# Fitting a nanobody to a response regulator surface

A binder for this site faces a problem of mixed chemistry. The target, a response regulatory domain-containing protein from Desulfovibrionaceae, presents nonpolar helical side chains, a strand edge and a largely acidic patch close together. Covering such a surface displaces water, and polar groups that lose it generally need new partners.

Target sequence: MRFLIIDDDETVHMYLTKLLSSYARCETVFSGAEAIEAFRKAVEDKDPFDTVFMDILMPEMDGHVATKGLRDLEVELGTNGPDEFKLVMITSLNDTKNVSQAFFKGYASCYIVKPFSKVRVLNELRENDIL

Starting nanobody (VHH): DVQLVESGGGVVQPGGSLRLSCVASGYTFIIYNMGWYRQAPGKEREKVAHITIGGRISYADSAKGRFTISRDESKNTVYLQMNSLRPEDTAAYYCRARKPLELGAYWGQGTLVTVSS

The predicted pose of the binder on its target:
């Protein structure tokens, strides 16, 4: 399995990579633009990401916009459908609008609110068939 | 508060099919992630199938290719179509509802499925 972790905070990158590296090869990027580029390259290399961890609050391109970009890219590259990437939102935002947008427009598997513990993250990922 | 009632269990021979139903009552059905779980005698409860509020579906490996989860929002009902049943599918099957951000879940009382010759 390959995981892509998208957050402008390197502390989140380090925490999630340490937590998840026994389950998957993790790649980290700091922006939605970098995420789109990394996702395209992974598909072209025939080594796609299975799961994307996405923060919403990021400079220039928020996580909802980045998610739409990745979903559009899946359609363009023909990887949508049964093998489409799983989306985990990990963000400080907890309002109904952001949660609904993640699930209905982003096709999220789950939504984790910061701050989070190891146990909470792993339980959510297992419940939603990420791990 | 949400109330979940399962039905459709029974005794079936190996290779047979059953369709489980879970009727939800209470408030807004659409805001719950829904799932089917099962518990065989002497074993821990395990997930079988899951559907998010956005309609994303996932299955346990043991269910893939044989079971199909679906929901009908107009009837507040979640289904589990079980095909090619095996003796190891014998269990009590439970419906589960959980809001995406909440830790707690609502559970039905279960419906028994027995697969035996």
């Amino acid at each position: 399995m390959r995981f892509l972790i998208i957050d402008d905070d390197e502390t989140v990158h380090m925490y999630l990579t340490k937590l998840l590296s026994s389950y998957a090869r993790c790649e980290t990027v700091f922006s939605g633009a970098e995420a789109i580029e990394a996702f395209r390259k992974a598909v072209e290399d025939k080594d796609p990401f299975d799961t994307v961890f996405m923060d919403i609050l990021m400079p220039e391109m928020d996580g909802h916009v980045a998610t739409k970009g990745l979903r559009d890219l899946e359609v363009e590259l023909g990887t949508n459908g049964p093998d489409e990437f799983k989306l985990v939102m990990i963000t400080s935002l907890n309002d109904t609008k952001n949660v609904s947008q993640a699930f209905f427009k982003g096709y999220a598997s789950c939504y984790i609110v910061k701050p989070f513990s190891k146990v909470r993250v792993l339980n959510e990922l297992r419940e939603n068939d990420i791990l | 508060d949400v109330q979940l009632v399962e039905s459709g269990g029974g005794v079936v021979q190996p290779g047979g099919s059953l369709r489980l139903s879970c009727v939800a009552s209470g408030y807004t059905f659409i805001i719950y992630n829904m799932g089917w779980y099962r518990q065989a005698p002497g074993k821990e409860r395990e997930k079988v199938a899951h559907i998010t509020i956005g309609g994303r579906i996932s299955y346990a490996d043991s269910a893939k290719g044989r079971f199909t989860i679906s929901r009908d929002e107009s009837k507040n009902t979640v289904y589990l179509q079980m095909n090619s049943l095996r003796p190891e599918d014998t269990a009590a099957y439970y419906c589960r509802a959980r809001k995406p951000l909440e830790l707690g879940a609502y559970w039905g009382q279960g419906t028994l499925v027995t697969v035996s010759s």

All structures and binding effects described here are computed, not measured. Numbering runs sequentially along each chain, without an antibody numbering scheme. Target residues are labelled as such, and all others belong to the binder. Each design is compared with the current lead, initially the starting nanobody.

## 1. Ser58Lys/Arg96Thr

Ser58Lys/Arg96Thr is predicted to be strongly deleterious. In the current lead, Ser58 of CDR2 hydrogen-bonds to target Asp129, and Arg96 of CDR3 forms a salt bridge with target Glu127. The variant has no reliable pose. Threonine cannot replace the arginine's charge, and lysine may be too long for the serine's place.

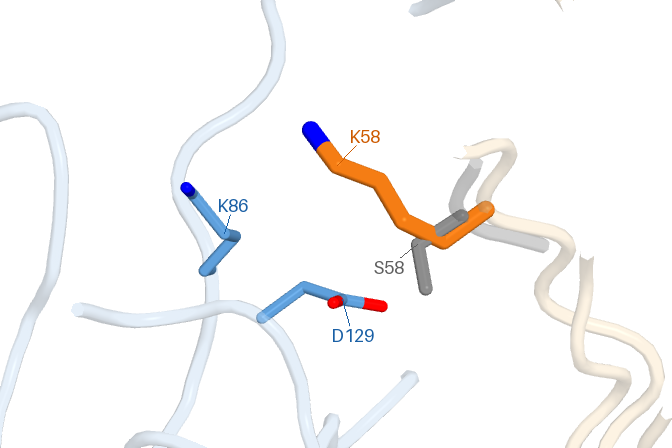
Ser58Lys near target Lys86 and Asp129, with the old side chain gray, the new one orange and target residues blue. Dashes in these pictures mark polar contacts in a single prediction; a bond that most other predictions lack is treated as absent in the text.

## 2. Asn33Tyr/His50Tyr/Arg96Tyr

The prediction for Asn33Tyr/His50Tyr/Arg96Tyr is strongly deleterious, with no dependable placement on the target. Asn33 of CDR1 only grazes target Phe103, and His50 of CDR2 lies lightly against target Asn128 and Asp129. Tyrosines may crowd these spaces, and the Arg96 salt bridge is again removed.

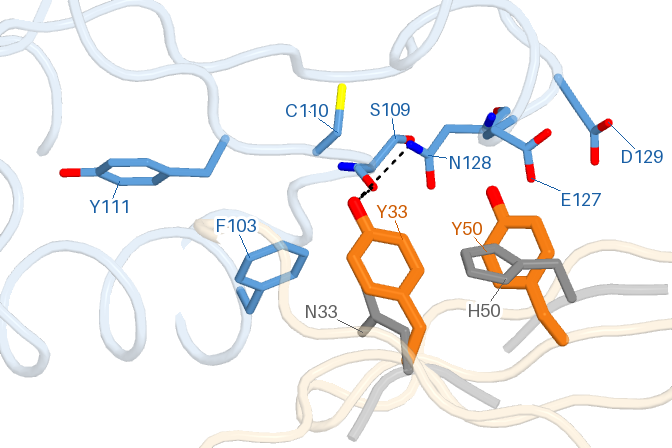
Asn33Tyr and His50Tyr with target Phe103, Tyr111, Glu127 and Asp129.

## 3. Asn33Asp/Gly55Glu/Arg98Ile

Asn33Asp/Gly55Glu/Arg98Ile is also predicted to be strongly deleterious, and its pose is uncertain. Arg98 of CDR3 normally pairs with target Glu124 and Glu127, while Gly55 of CDR2 skims target Tyr107. Removing a cation and adding carboxylates plausibly makes the binder a poorer match for the acidic patch.

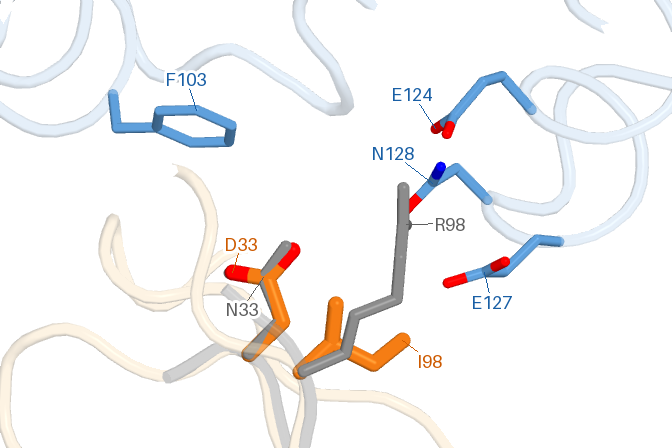
Arg98Ile and Asn33Asp, laid onto the earlier design's pose, with target Phe103, Glu124, Glu127 and Asn128.

## 4. Ile53Leu/Gly54Ala/Gly104Tyr

Ile53Leu/Gly54Ala/Gly104Tyr is predicted to be deleterious. In CDR2, Leu53 rests on target Phe103 and Phe104 as isoleucine did, and Ala54 now presses on the same rings. Position 104 in CDR3 makes no lasting contact before or after. However, Arg56 loses hydrogen bonds to the backbone of target Phe85 and Tyr107, and Leu101 leaves target Val113. The added bulk may disturb how the loops sit.

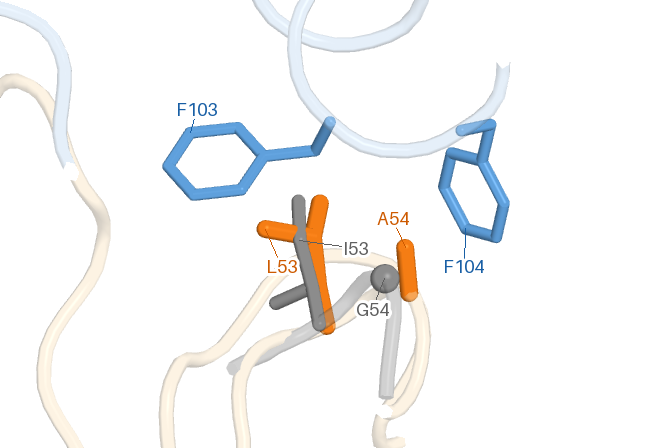
Gly54Ala and Ile53Leu beside target Phe103 and Phe104.

## 5. Asn33Phe/Arg98Lys

For Asn33Phe/Arg98Lys, the predicted effect is strongly deleterious, and no convincing pose emerges. Lysine keeps the positive charge but lacks the broad guanidinium group with which Arg98 engages target Glu124 and Glu127. That difference may matter, although the new ring at position 33 could also be responsible.

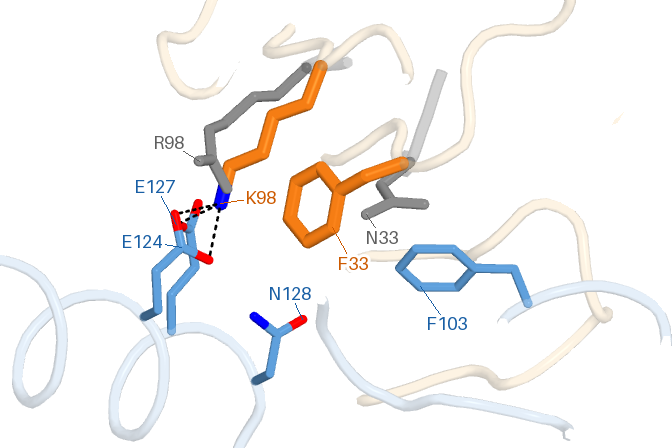
Arg98Lys and Asn33Phe with target Phe103, Glu124, Glu127 and Asn128.

## 6. Ile30Asn/Arg96Met/Leu101Tyr

Ile30Asn/Arg96Met/Leu101Tyr is predicted to be strongly deleterious. In the current lead, Ile30 of CDR1 touches target Phe104, and Leu101 of CDR3 nestles against target Asn94, Val99, Tyr111 and Val113. The variant cannot be placed with confidence, so the effects on this packing are unknown. Methionine resembles arginine in its flexibility but cannot form the salt bridge to target Glu127.

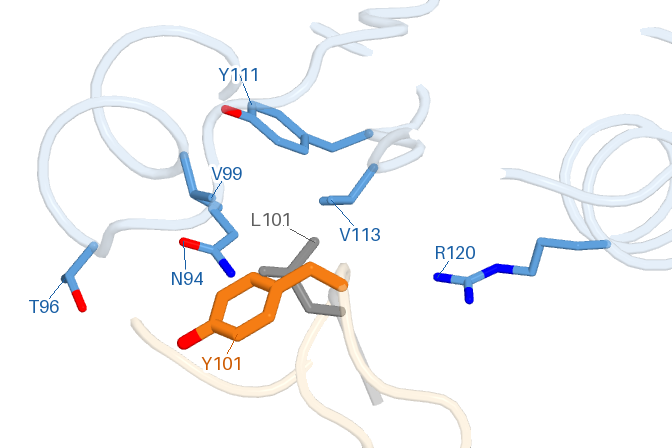
Leu101Tyr among target Asn94, Val99, Tyr111, Val113 and Arg120.

## 7. Arg96His/Arg98Asn

A strongly deleterious effect is predicted for Arg96His/Arg98Asn, again without a trustworthy pose. Both replacements can donate hydrogen bonds, but they are shorter than arginine and largely or wholly uncharged. Because only the arginines change, this design points most directly to their joint importance opposite target Glu124 and Glu127.

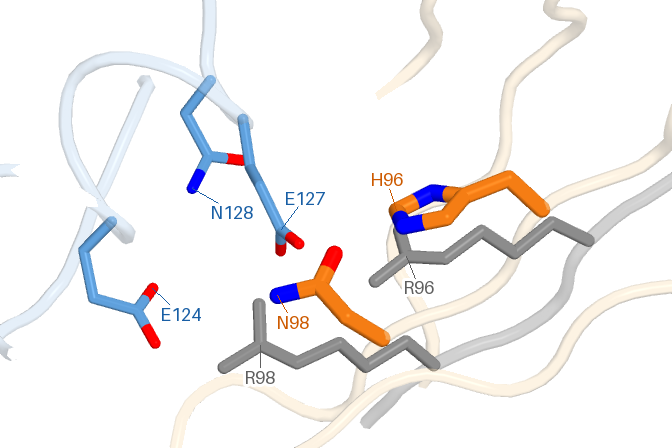
Arg98Asn and Arg96His facing target Glu124, Glu127 and Asn128.

## 8. Arg56Ala/Leu101Val

Arg56Ala/Leu101Val is predicted to be deleterious. Arg56 of CDR2 forms a salt bridge with target Glu84 and hydrogen-bonds to target Ser109 and nearby backbone, despite lying close to target Arg71. Alanine retains only contact with target Tyr107. Valine at 101 keeps most of leucine's packing but no longer reaches target Asn94. The lost polar network is a likely cost, which small packing gains by Lys47 and Thr52 apparently do not repay.

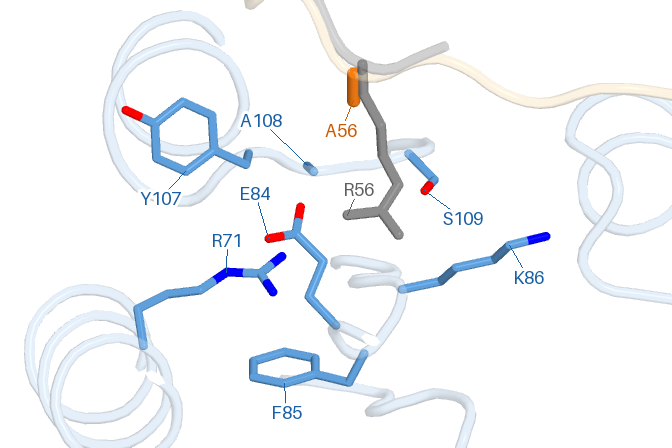
Arg56Ala with target Arg71, Glu84, Tyr107 and Ser109.

## 9. Ile53Phe/Gly54Ser/Leu101Ile

Ile53Phe/Gly54Ser/Leu101Ile is predicted to be strongly deleterious and leaves the binding orientation unresolved. Positions 53 and 54 both grow next to target Phe103 and Phe104, where room may be limited. Isoleucine also changes the branching of the side chain facing target Val99 and Tyr111. These effects cannot be separated.

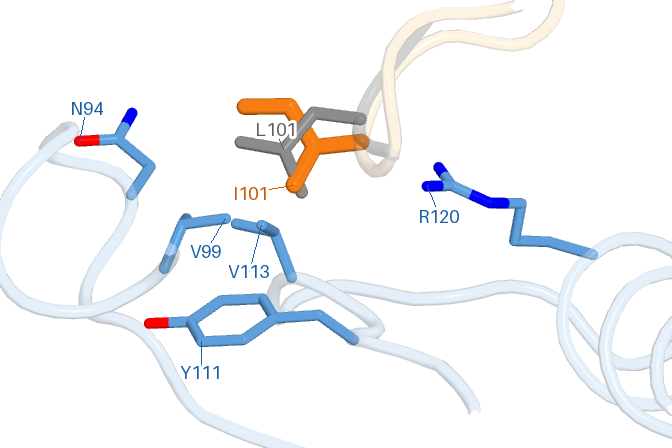
Leu101Ile near target Asn94, Val99, Tyr111, Val113 and Arg120.

## 10. Asn33Phe/Pro100Leu

The predicted effect of Asn33Phe/Pro100Leu is strongly deleterious. Pro100 of CDR3 sits against target Val99 and Phe103, whereas leucine keeps only the valine contact. Phe33 merely brushes target Glu127. Elsewhere, His50 gains contact with that glutamate, but Arg56 and Ser58 lose packing and Arg98 approaches the like-charged target Arg120. Proline's compact ring may help hold CDR3 in shape, though Asn33Phe could equally carry the cost.

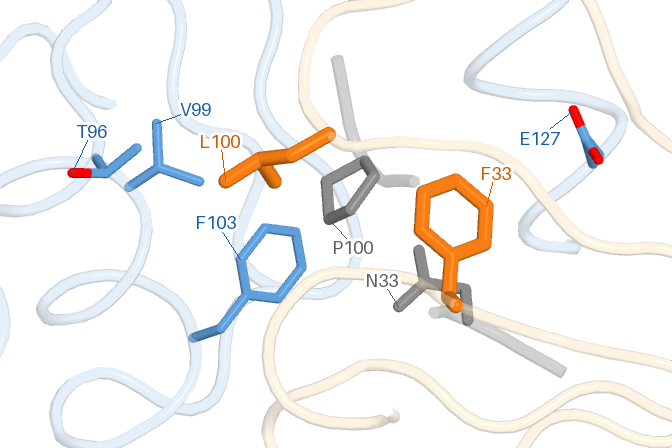
Pro100Leu and Asn33Phe with target Thr96, Val99, Phe103 and Glu127.

## 11. Thr52Asn/Ser58Thr/Glu102Asp

Thr52Asn/Ser58Thr/Glu102Asp is predicted to be beneficial and becomes the current lead. Asn52 in CDR2 keeps threonine's contact with target Phe103 and adds hydrogen bonds to the backbone of target Ala108 and Ser109. Thr58 preserves the bond to target Asp129. In CDR3, the backbone of Asp102 bonds to target Arg120, where Glu102 had no stable contact.

An amide can both donate and accept hydrogen bonds, which suits exposed backbone. The new bonds may outweigh the loss of some Arg56 contacts and the approach of Arg98 to target Arg120, but no substitution can be credited alone.

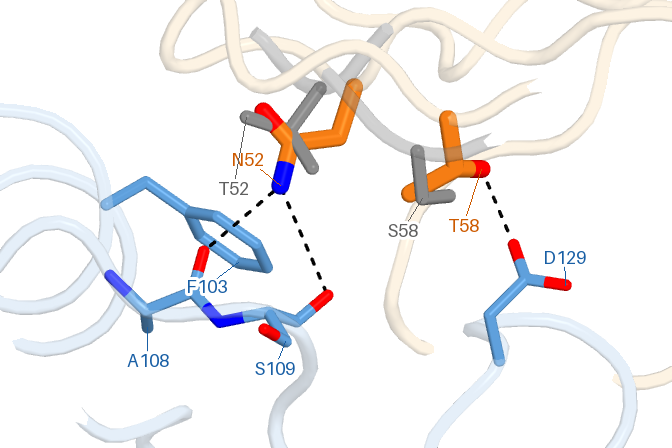
Thr52Asn and Ser58Thr with target Phe103, Ala108, Ser109 and Asp129.

## 12. Ile53Leu/Leu101Gly

Ile53Leu/Leu101Gly is predicted to be deleterious, so the current lead stands. Leu53 adds target Phe104 to the contact with target Phe103. Gly101 gains a backbone hydrogen bond with target Tyr111, but gives up all of leucine's packing and a backbone bond to target Arg120. Framework Tyr37 gains a bond to target Glu127, while Thr58 loses its bond to target Asp129. Glycine may leave target Val99 uncovered and CDR3 too flexible.

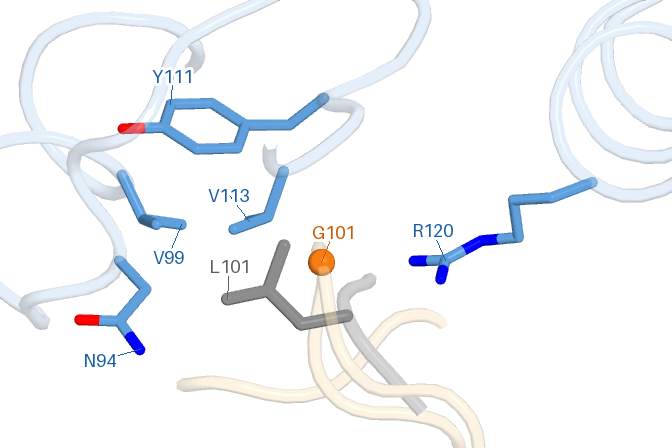
Leu101Gly with target Asn94, Val99, Tyr111, Val113 and Arg120.

## 13. Ile53Pro/Gly104Asp

A beneficial effect is predicted for Ile53Pro/Gly104Asp, and both substitutions are carried forward. Pro53 lies against target Phe103 as isoleucine did, and Asp104, like glycine, makes no persistent contact. His50 now packs against and hydrogen-bonds to target Glu127, while the bonds from Thr58 to target Asp129 and from Asp102 to target Arg120 disappear. Proline may stiffen CDR2 without adding bulk, but the contacts do not clearly explain the gain.

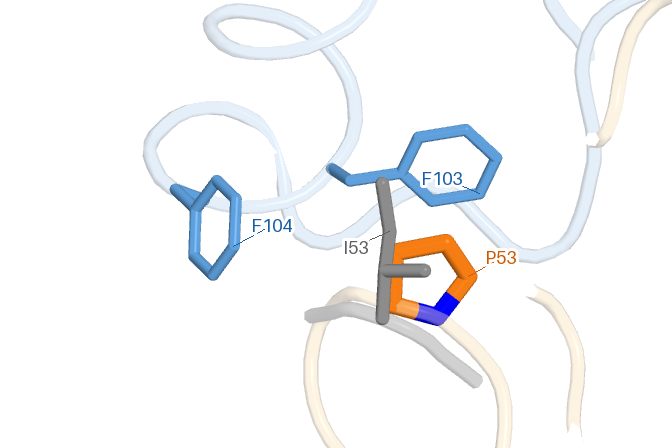
Ile53Pro beside target Phe103 and Phe104.

## 14. Ile30Gly/Leu101Glu

Ile30Gly/Leu101Glu is predicted to be beneficial and becomes the current lead. By this stage Ile30 has no steady contact, and neither does glycine. Glu101 keeps only the packing against target Val99, with no salt bridge. Tyr37 and Thr58 gain hydrogen bonds to the side chain and backbone of target Glu127, respectively, while His50 loses its own.

The binder may settle better against the acidic patch, although the changed residues' contacts do not account for the result. Leucine's broader packing is evidently dispensable in this combination.

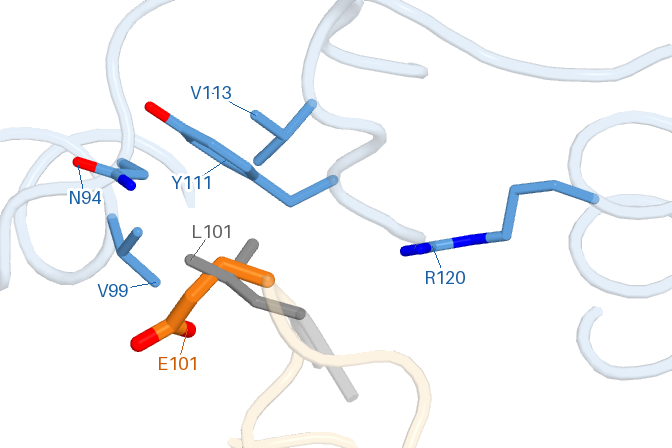
Leu101Glu among target Asn94, Val99, Tyr111, Val113 and Arg120.

## 15. Phe29Leu/Gly54Phe

Phe29Leu/Gly54Phe is predicted to be deleterious and is not retained. In CDR1, leucine loses the contact that Phe29 makes with target Thr96. Phe54 packs extensively against target Met89, Val99, Phe104 and the stretch from Ala108 to Tyr111, but the binder shifts. Asn33 and His50 gain contacts in the acidic patch, while Ile31 leaves target Ser100, Asn52 leaves target Phe103 and Tyr37 releases target Glu127. Burying the large ring may come at the expense of the wider fit.

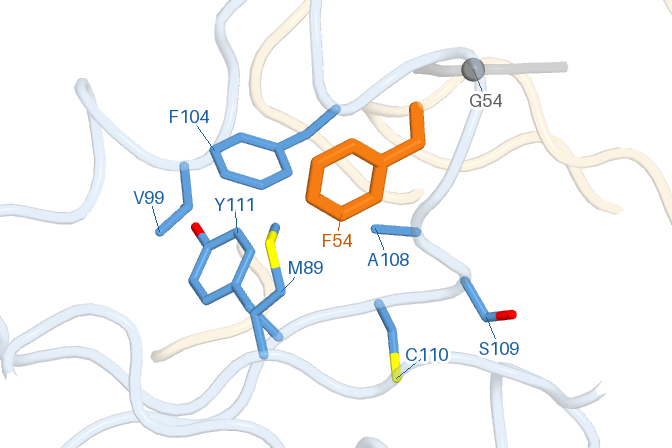
Gly54Phe with target Met89, Val99, Phe104, Ala108, Ser109, Cys110 and Tyr111.

## The final design and what the target asks of a binder

Design 14 is the best overall. It carries Ile30Gly/Thr52Asn/Ile53Pro/Ser58Thr/Leu101Glu/Glu102Asp/Gly104Asp, has a confidently modelled interface and is predicted to be a large improvement on the starting nanobody.

Final sequence: DVQLVESGGGVVQPGGSLRLSCVASGYTFGIYNMGWYRQAPGKEREKVAHINPGGRITYADSAKGRFTISRDESKNTVYLQMNSLRPEDTAAYYCRARKPEDLDAYWGQGTLVTVSS

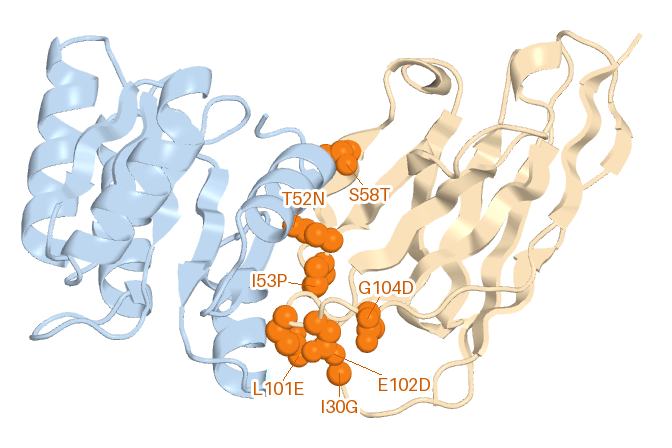
The final complex, with the target pale blue, the binder pale orange and side chains that differ from the start as orange spheres.

The predictions favor long, positively charged side chains facing the target's acids. Arg96 and Arg98 meet target Glu127, Arg98 also meets target Glu124, Arg56 pairs with target Glu84, and framework Lys47 pairs with target Asp129. Tyr37, His50 and a small hydroxyl-bearing residue at 58 fill out the contacts around target Glu127 to Asp129.

On the nonpolar helix, they favor compact packing, with Pro53 and Pro100 against target Phe103, and Ile31, Pro100 and Glu101 against target Val99. Phe29 covers target Thr96, and an amide at 52 reaches the backbone of target Ala108 and Ser109. Position 101 need not be hydrophobic.

The predictions argue against replacing Arg96 or Arg98, even with lysine at 98, against shortening Arg56, and against changing Asn33, Gly54 or Pro100. Because every design combines substitutions, these preferences remain inferences. Additional contacts are a poor guide when they displace the rest of the interface.